Variants of a minibinder against a colicin D immunity protein domain

The target is a bacterial colicin D immunity protein domain-containing protein.

Target sequence: MKARVGDLERVVDEYLAGGQGFWDFHNAFVDLWVDAELTDDEVDRWEKAYEVVYMAAPDPVLPEDRSVGIVGEAELKSRLSECRGRTA

Starting binder sequence: MNNPNDSAETIKKKIKALEKMILAFAKGSEEKFNKANEKFREVSGVDLSEESKPAVEIAKDPELRKIHRKEKKFIKFLFDEVAILKEQLRKL

All structures and binding outcomes described here come from a predictive model, not from measurement.

The first trial makes p.Arg65Lys + p.Lys73Arg in the starting binder. Binder Arg65, in helix 4, lies against target Leu62 and forms a salt bridge with Asp65, while Lys73, in helix 5, rests on target Val68. The pair is computed to be roughly neutral, so the start remains the current lead. Arg73 still reaches Val68, but Lys65 has no steady partner, and binder Ile58 leaves target Trp23. Those lost contacts appear dispensable.

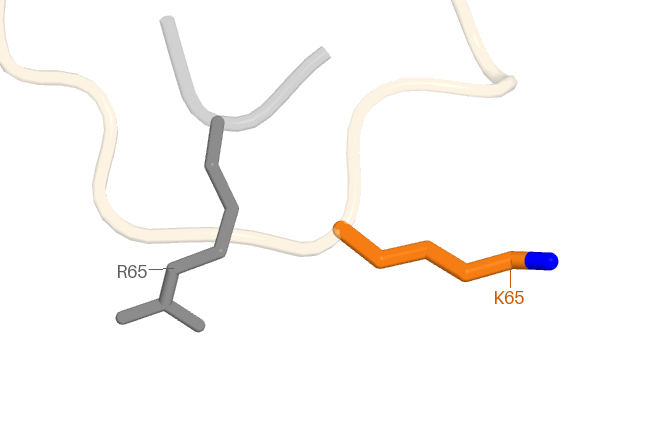
The p.Arg65Lys site with the old binder laid onto the new pose, old side chain gray and new orange; target residues, blue in other close-ups, are too distant to be drawn. In every panel, a dashed line is a polar contact in that particular model; only those that persist from model to model count as bonds in the text.

Next comes p.Ala26Asn + p.Glu51Leu. Binder Ala26, in helix 1, sits against target Val30 and Tyr54 and hydrogen bonds to that tyrosine through its backbone; the binder's Glu51, in helix 3, has no steady target contact. The variant is a poorer predicted binder and cannot be placed with confidence. Asparagine may crowd the alanine's niche, though either change could be responsible.

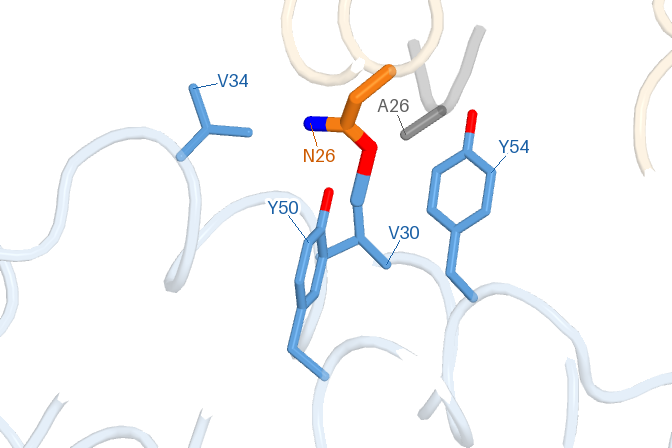
The p.Ala26Asn change with target Val30, Val34, Tyr50 and Tyr54.

The third trial, p.Lys72Ser, replaces a helix 5 lysine that hydrogen bonds to the backbone of target Tyr54 and lies across Met55 and Ile70. It is computed to be unfavorable, with no reliable pose. Serine is probably too short either to reach that backbone or to cover the hydrophobic side chains.

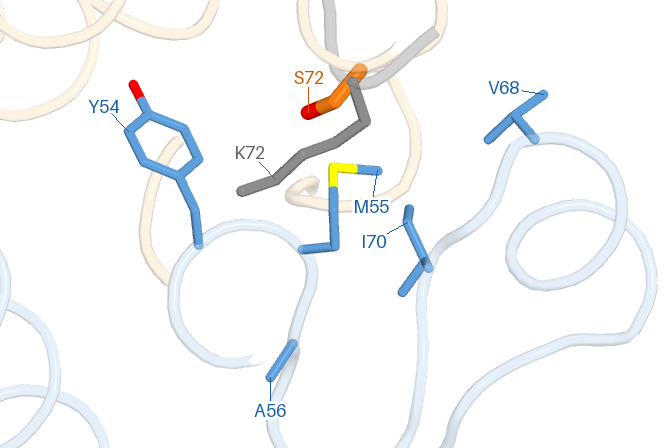
The p.Lys72Ser variant laid onto the earlier pose, with target Tyr54, Met55 and Ile70.

One helical turn along, p.Lys76Ile replaces a lysine that pairs with target Glu51 and leans on Met55. The variant is less likely to bind, by the model, and its placement is uncertain. Isoleucine offers hydrocarbon but no charge, suggesting that the salt bridge matters.

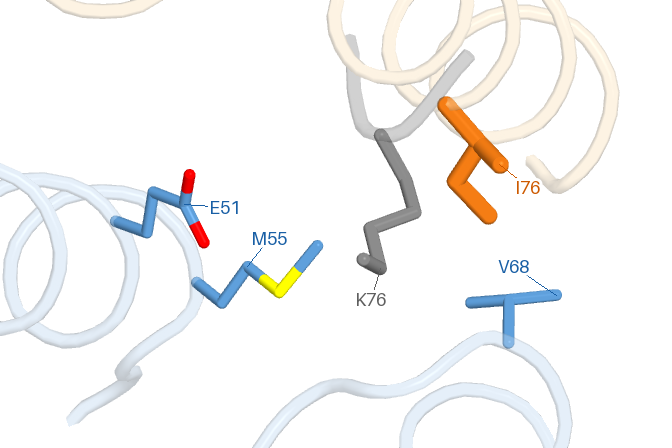
The p.Lys76Ile change with target Glu51, Met55 and Val68.

The fifth trial combines p.Ile22Val + p.Leu23Phe + p.Lys73Ile. In helix 1, Ile22 contacts target Tyr50 and Tyr54 and Leu23 contacts target Val34; Lys73 meets target Val68. The result is a poorer predicted binder, without a trustworthy pose. Trimming one helix 1 side chain while enlarging its neighbor may spoil the fit, but no single change can be blamed.

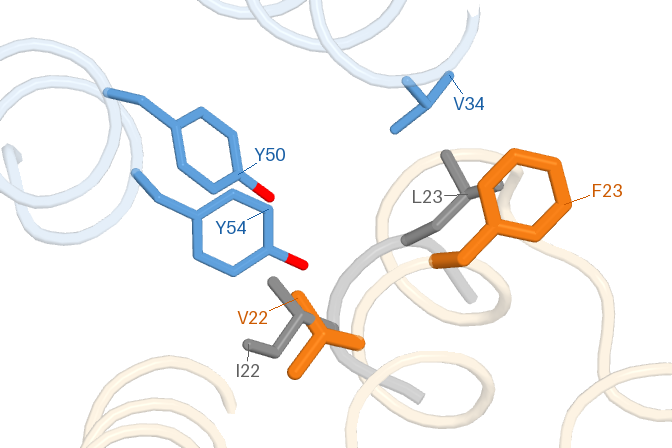
The p.Ile22Val + p.Leu23Phe changes with target Val34, Tyr50 and Tyr54.

In p.Leu23Val + p.Phe25Trp, the leucine on target Val34 changes along with a helix 1 phenylalanine that only grazes target Tyr54. This is computed to be unfavorable, and no convincing complex emerges. Valine may fall short of Val34, or the larger tryptophan may be hard to accommodate.

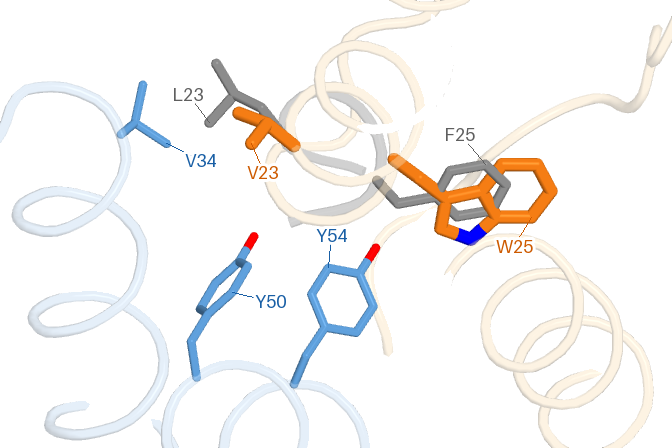
The p.Leu23Val + p.Phe25Trp changes with target Val34, Tyr50 and Tyr54.

The seventh trial is p.Phe79Asn, in helix 5, where the phenylalanine ring lies against target Tyr50, Glu51 and Tyr54. By the model, this variant is less likely to bind. It has no dependable pose, but a small polar amide presumably cannot replace a broad nonpolar face against the tyrosines.

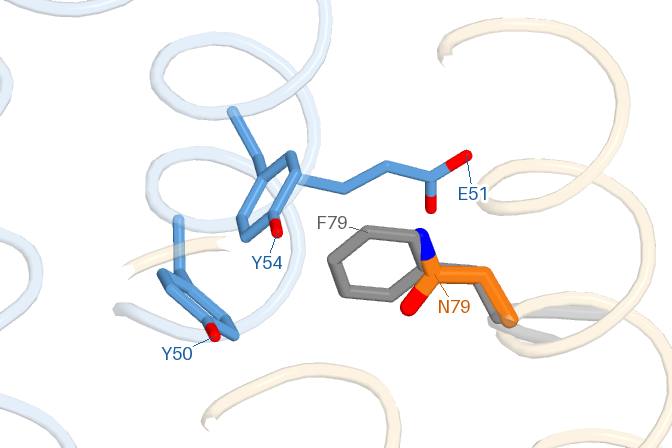
The p.Phe79Asn variant laid onto the earlier pose, with target Tyr50, Glu51 and Tyr54.

With p.Phe79Ile, the same ring on target Tyr50, Glu51 and Tyr54 gives way to a branched aliphatic side chain. The variant is a poorer predicted binder, again of uncertain placement. Hydrophobicity alone seems insufficient here; the ring's size and flatness probably count.

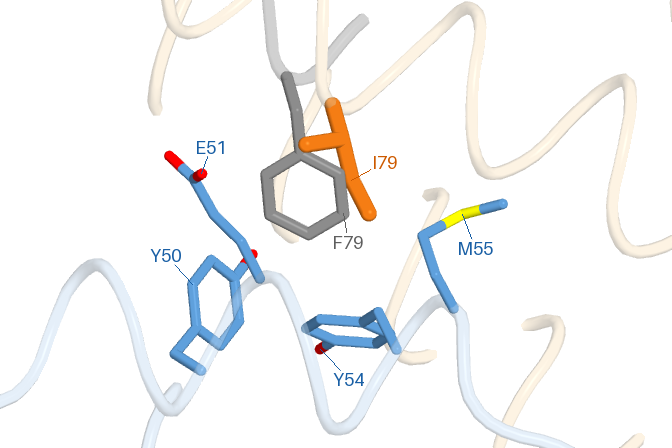
The p.Phe79Ile change with target Tyr50, Glu51, Tyr54 and Met55.

The ninth trial is p.Phe25Met + p.Arg69Asn + p.Lys76Asn. Phe25 brushes target Tyr54; Arg69, in helix 5, runs along target Glu64, Asp65 and Val68, pairing with Asp65; and Lys76 engages target Glu51 and Met55. The set is computed to be unfavorable and yields no reliable complex. Removing positive charges that face acidic residues is a plausible cause, although the effects are not separated.

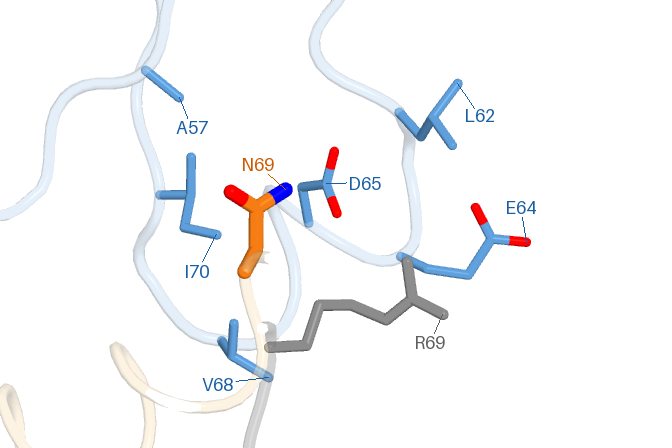
The p.Arg69Asn site, with the variant laid onto the earlier pose near target Glu64, Asp65 and Val68.

Then comes p.Ala26Ser + p.Arg69Lys + p.Phe79Tyr, affecting the alanine on target Val30 and Tyr54, the arginine paired with target Asp65, and the ring on target Tyr50, Glu51 and Tyr54. The model finds this variant less likely to bind and cannot place it confidently. Each change is conservative, but new hydroxyls in snug sites or a shorter cation could be costly.

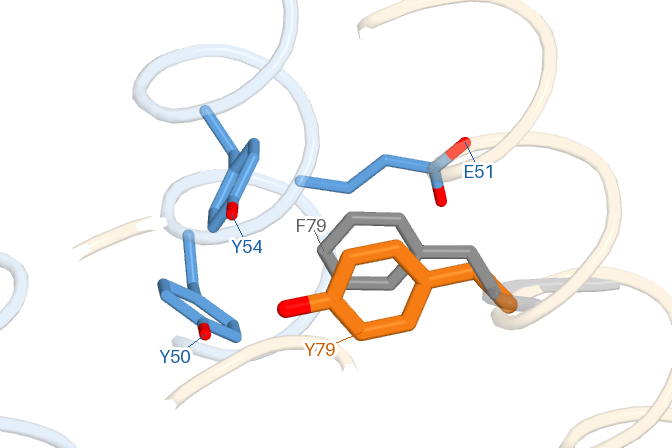
The p.Phe79Tyr site, with the variant laid onto the earlier pose near target Tyr50, Glu51 and Tyr54.

The eleventh trial is p.Glu19Arg + p.Leu23Trp + p.Ile75Val. Glu19, in helix 1, has no steady target contact, Leu23 rests on target Val34, and Ile75, in helix 5, touches target Tyr54 and Met55. This is a far better predicted binder, and it replaces the start as the current lead.

Arg19 lies on target Val43 and forms salt bridges with Asp44 and Glu47. Binder Trp23 contacts target Val34 and hydrogen bonds to its backbone, while Val75 keeps only Tyr54. Elsewhere, binder Glu71 gains a hydrogen bond to target Tyr54, binder Lys86 gains a salt bridge to target Asp44, and binder Ile58 leaves target Trp23. Reversing a charge beside an acidic patch is an attractive explanation, but this trial does not isolate it.

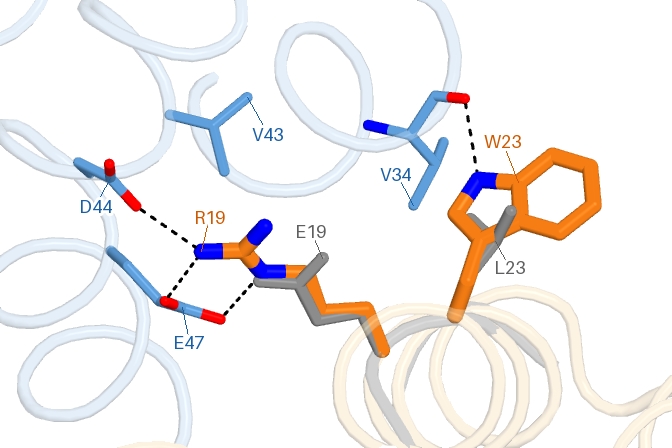
The p.Glu19Arg + p.Leu23Trp changes, with the old binder laid onto the new pose near target Val34, Val43, Asp44 and Glu47.

On that background comes p.Lys27His + p.Phe79His. Lys27, in helix 1, touches target Val34 and pairs with Asp35, and Phe79 still covers target Tyr50, Glu51 and Tyr54. The pair is computed to be strongly unfavorable. His27 keeps Val34 but loses the salt bridge, and His79 keeps Tyr50 and Glu51 but loses Tyr54. Given the earlier single changes at position 79, the smaller, more polar ring there is the likelier culprit.

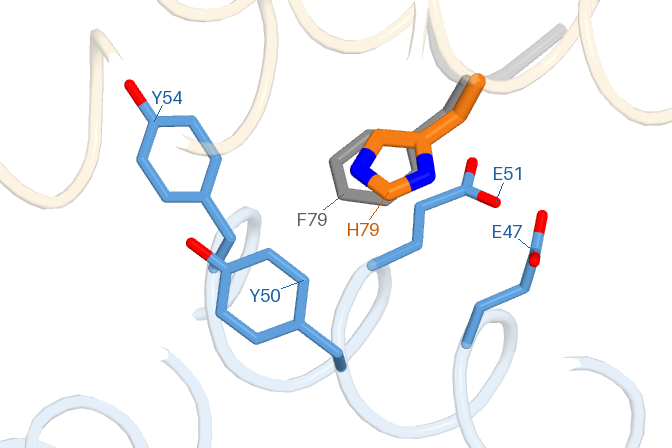
The p.Phe79His change with target Glu47, Tyr50, Glu51 and Tyr54.

The thirteenth trial is p.Arg19Phe + p.Lys72Tyr + p.Lys73Ile. Arg19 bridges to target Asp44 and Glu47, Lys72 engages target Tyr54, Met55 and Ile70, and Lys73 meets target Val68. The variant is far less likely to bind, by the model, and has no credible pose. Phenylalanine cannot make salt bridges and tyrosine may not fit where Lys72 lay, so several losses may add up.

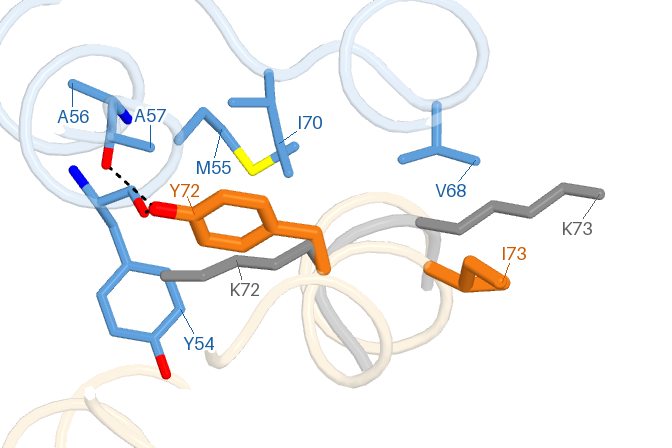
The p.Lys72Tyr + p.Lys73Ile changes with target Tyr54, Met55, Val68 and Ile70.

In p.Lys76Asn + p.Phe79Leu, both old residues contact target Glu51, with the lysine also on Met55 and the ring on Tyr50 and Tyr54. The result is a much poorer predicted binder that cannot be positioned reliably. Each position was sensitive when changed alone, so losing charge and ring together probably undermines this stretch of helix 5.

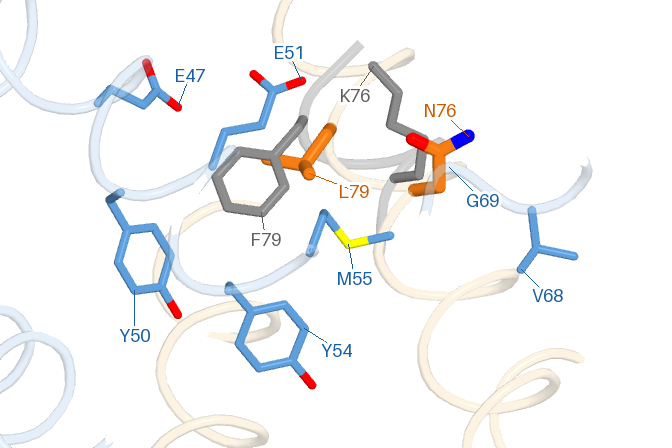
The p.Lys76Asn + p.Phe79Leu changes with target Tyr50, Glu51, Tyr54 and Met55.

The fifteenth trial, p.Trp23Leu + p.Lys73Ala, replaces the binder tryptophan that touches and hydrogen bonds to target Val34, and the lysine on target Val68. It is computed to be favorable and becomes the current lead. The restored Leu23 still contacts Val34 and Ala73 still contacts Val68, while the tryptophan's hydrogen bond disappears, as does that between binder Glu71 and target Tyr54. Smaller side chains seem sufficient, but the contacts do not explain the gain.

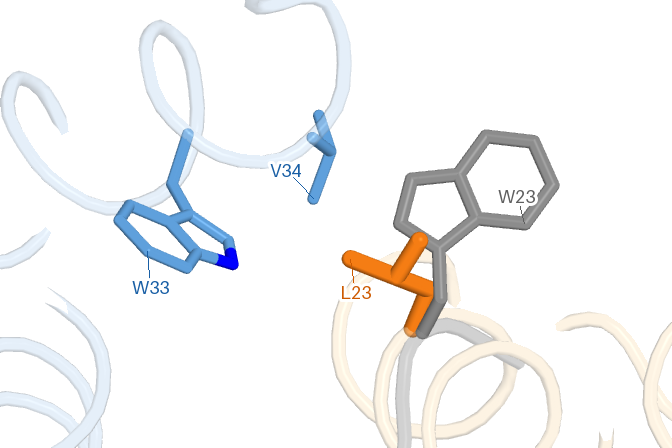
The p.Trp23Leu change with target Trp33 and Val34.

Next, p.Lys27Ser shortens a lysine that, in the current lead, contacts only target Val34. The variant is about as likely to bind, by the model, and is not carried forward. Ser27 hardly reaches Val34, which suggests that this contact contributes little.

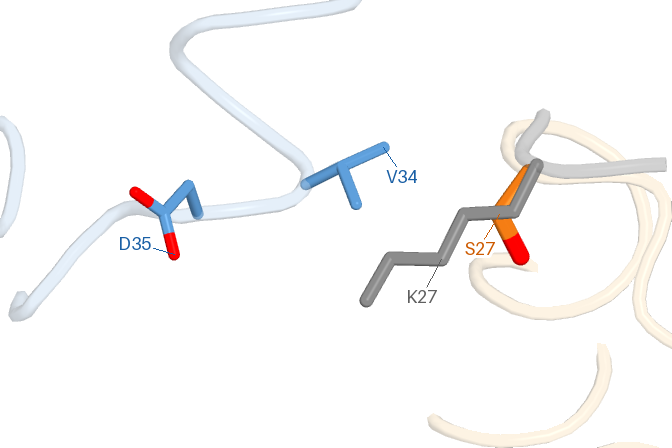
The p.Lys27Ser change with target Val34 and Asp35.

The seventeenth trial is p.Ala73Arg + p.Asp80Glu. Ala73 touches target Val68, and Asp80, also in helix 5, sits near the like charge of target Glu51. The pair is computed to be about neutral, so the current lead stands. Arg73 keeps Val68, Glu80 has no steady target contact, and binder Glu71 regains its hydrogen bond to target Tyr54. Unless opposing effects cancel, neither the repulsion nor the size of residue 73 matters much.

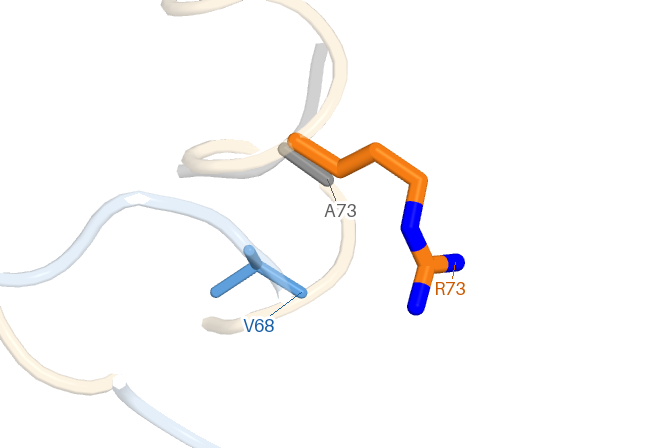
The p.Ala73Arg change with target Val68.

The eighteenth trial, p.Glu71His, alters a helix 5 glutamate that only skims target Tyr54 in the current lead. The variant is a better predicted binder, and the change is kept. His71 both hydrogen bonds to Tyr54 and lies against it. In helix 4, binder Lys66 and Ile67 now contact target Trp23, and Lys66 hydrogen bonds to target Asn27. The imidazole probably helps by combining a polar bond with ring packing, though the new helix 4 contacts may share in the gain.

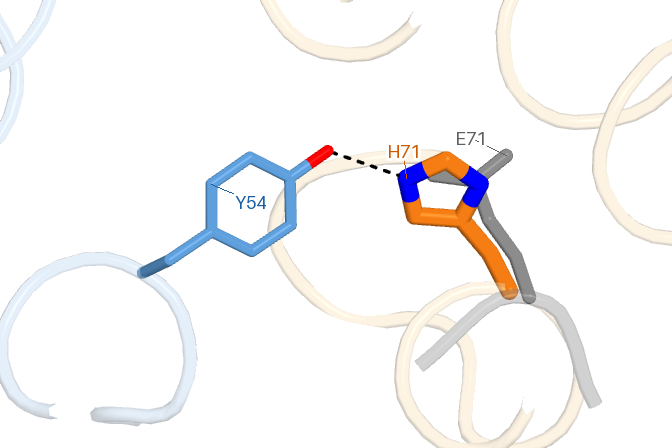
The p.Glu71His change with target Tyr54.

This variant is the best overall and a far better predicted binder than the start, with a confidently modelled interface. Its net changes are p.Glu19Arg + p.Glu71His + p.Lys73Ala + p.Ile75Val.

Final binder sequence: MNNPNDSAETIKKKIKALRKMILAFAKGSEEKFNKANEKFREVSGVDLSEESKPAVEIAKDPELRKIHRKHKAFVKFLFDEVAILKEQLRKL

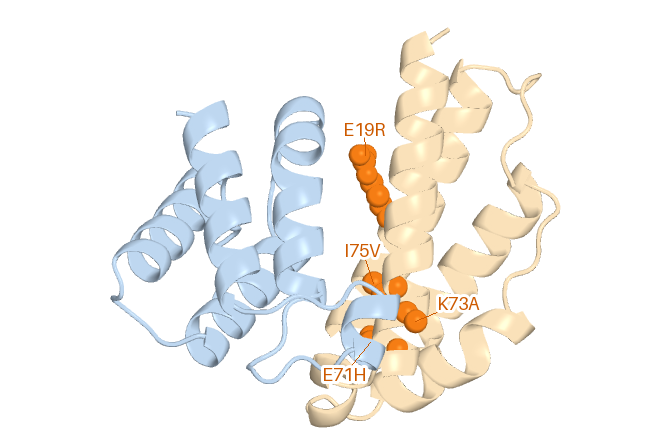
The whole final complex, target pale blue and binder pale orange, with side chains that differ from the start as orange spheres.

The predictions favor a binder whose helix 5 closely covers target Tyr50, Tyr54 and Met55. That means phenylalanine at binder position 79, histidine at 71, and a long lysine at 72 that reaches the target backbone, with valine sufficient at 75. Around this center they favor positive charges facing the target's acids: binder Arg19 and Lys86 toward Asp44 and Glu47, Lys76 toward Glu51, and Arg69 toward Asp65. Of those charges, only Lys76 is tested alone.

Leucine at binder position 23 is enough for target Val34, and binder positions 27, 65, 73 and 80 appear tolerant of some substitution. The predictions argue against replacing Phe79, even with a hydrophobic residue such as isoleucine, and against shortening Lys72 or neutralizing Lys76. More tentatively, since the evidence comes from combined changes, they disfavor enlarging Ala26 or giving up the arginines at 19 and 69.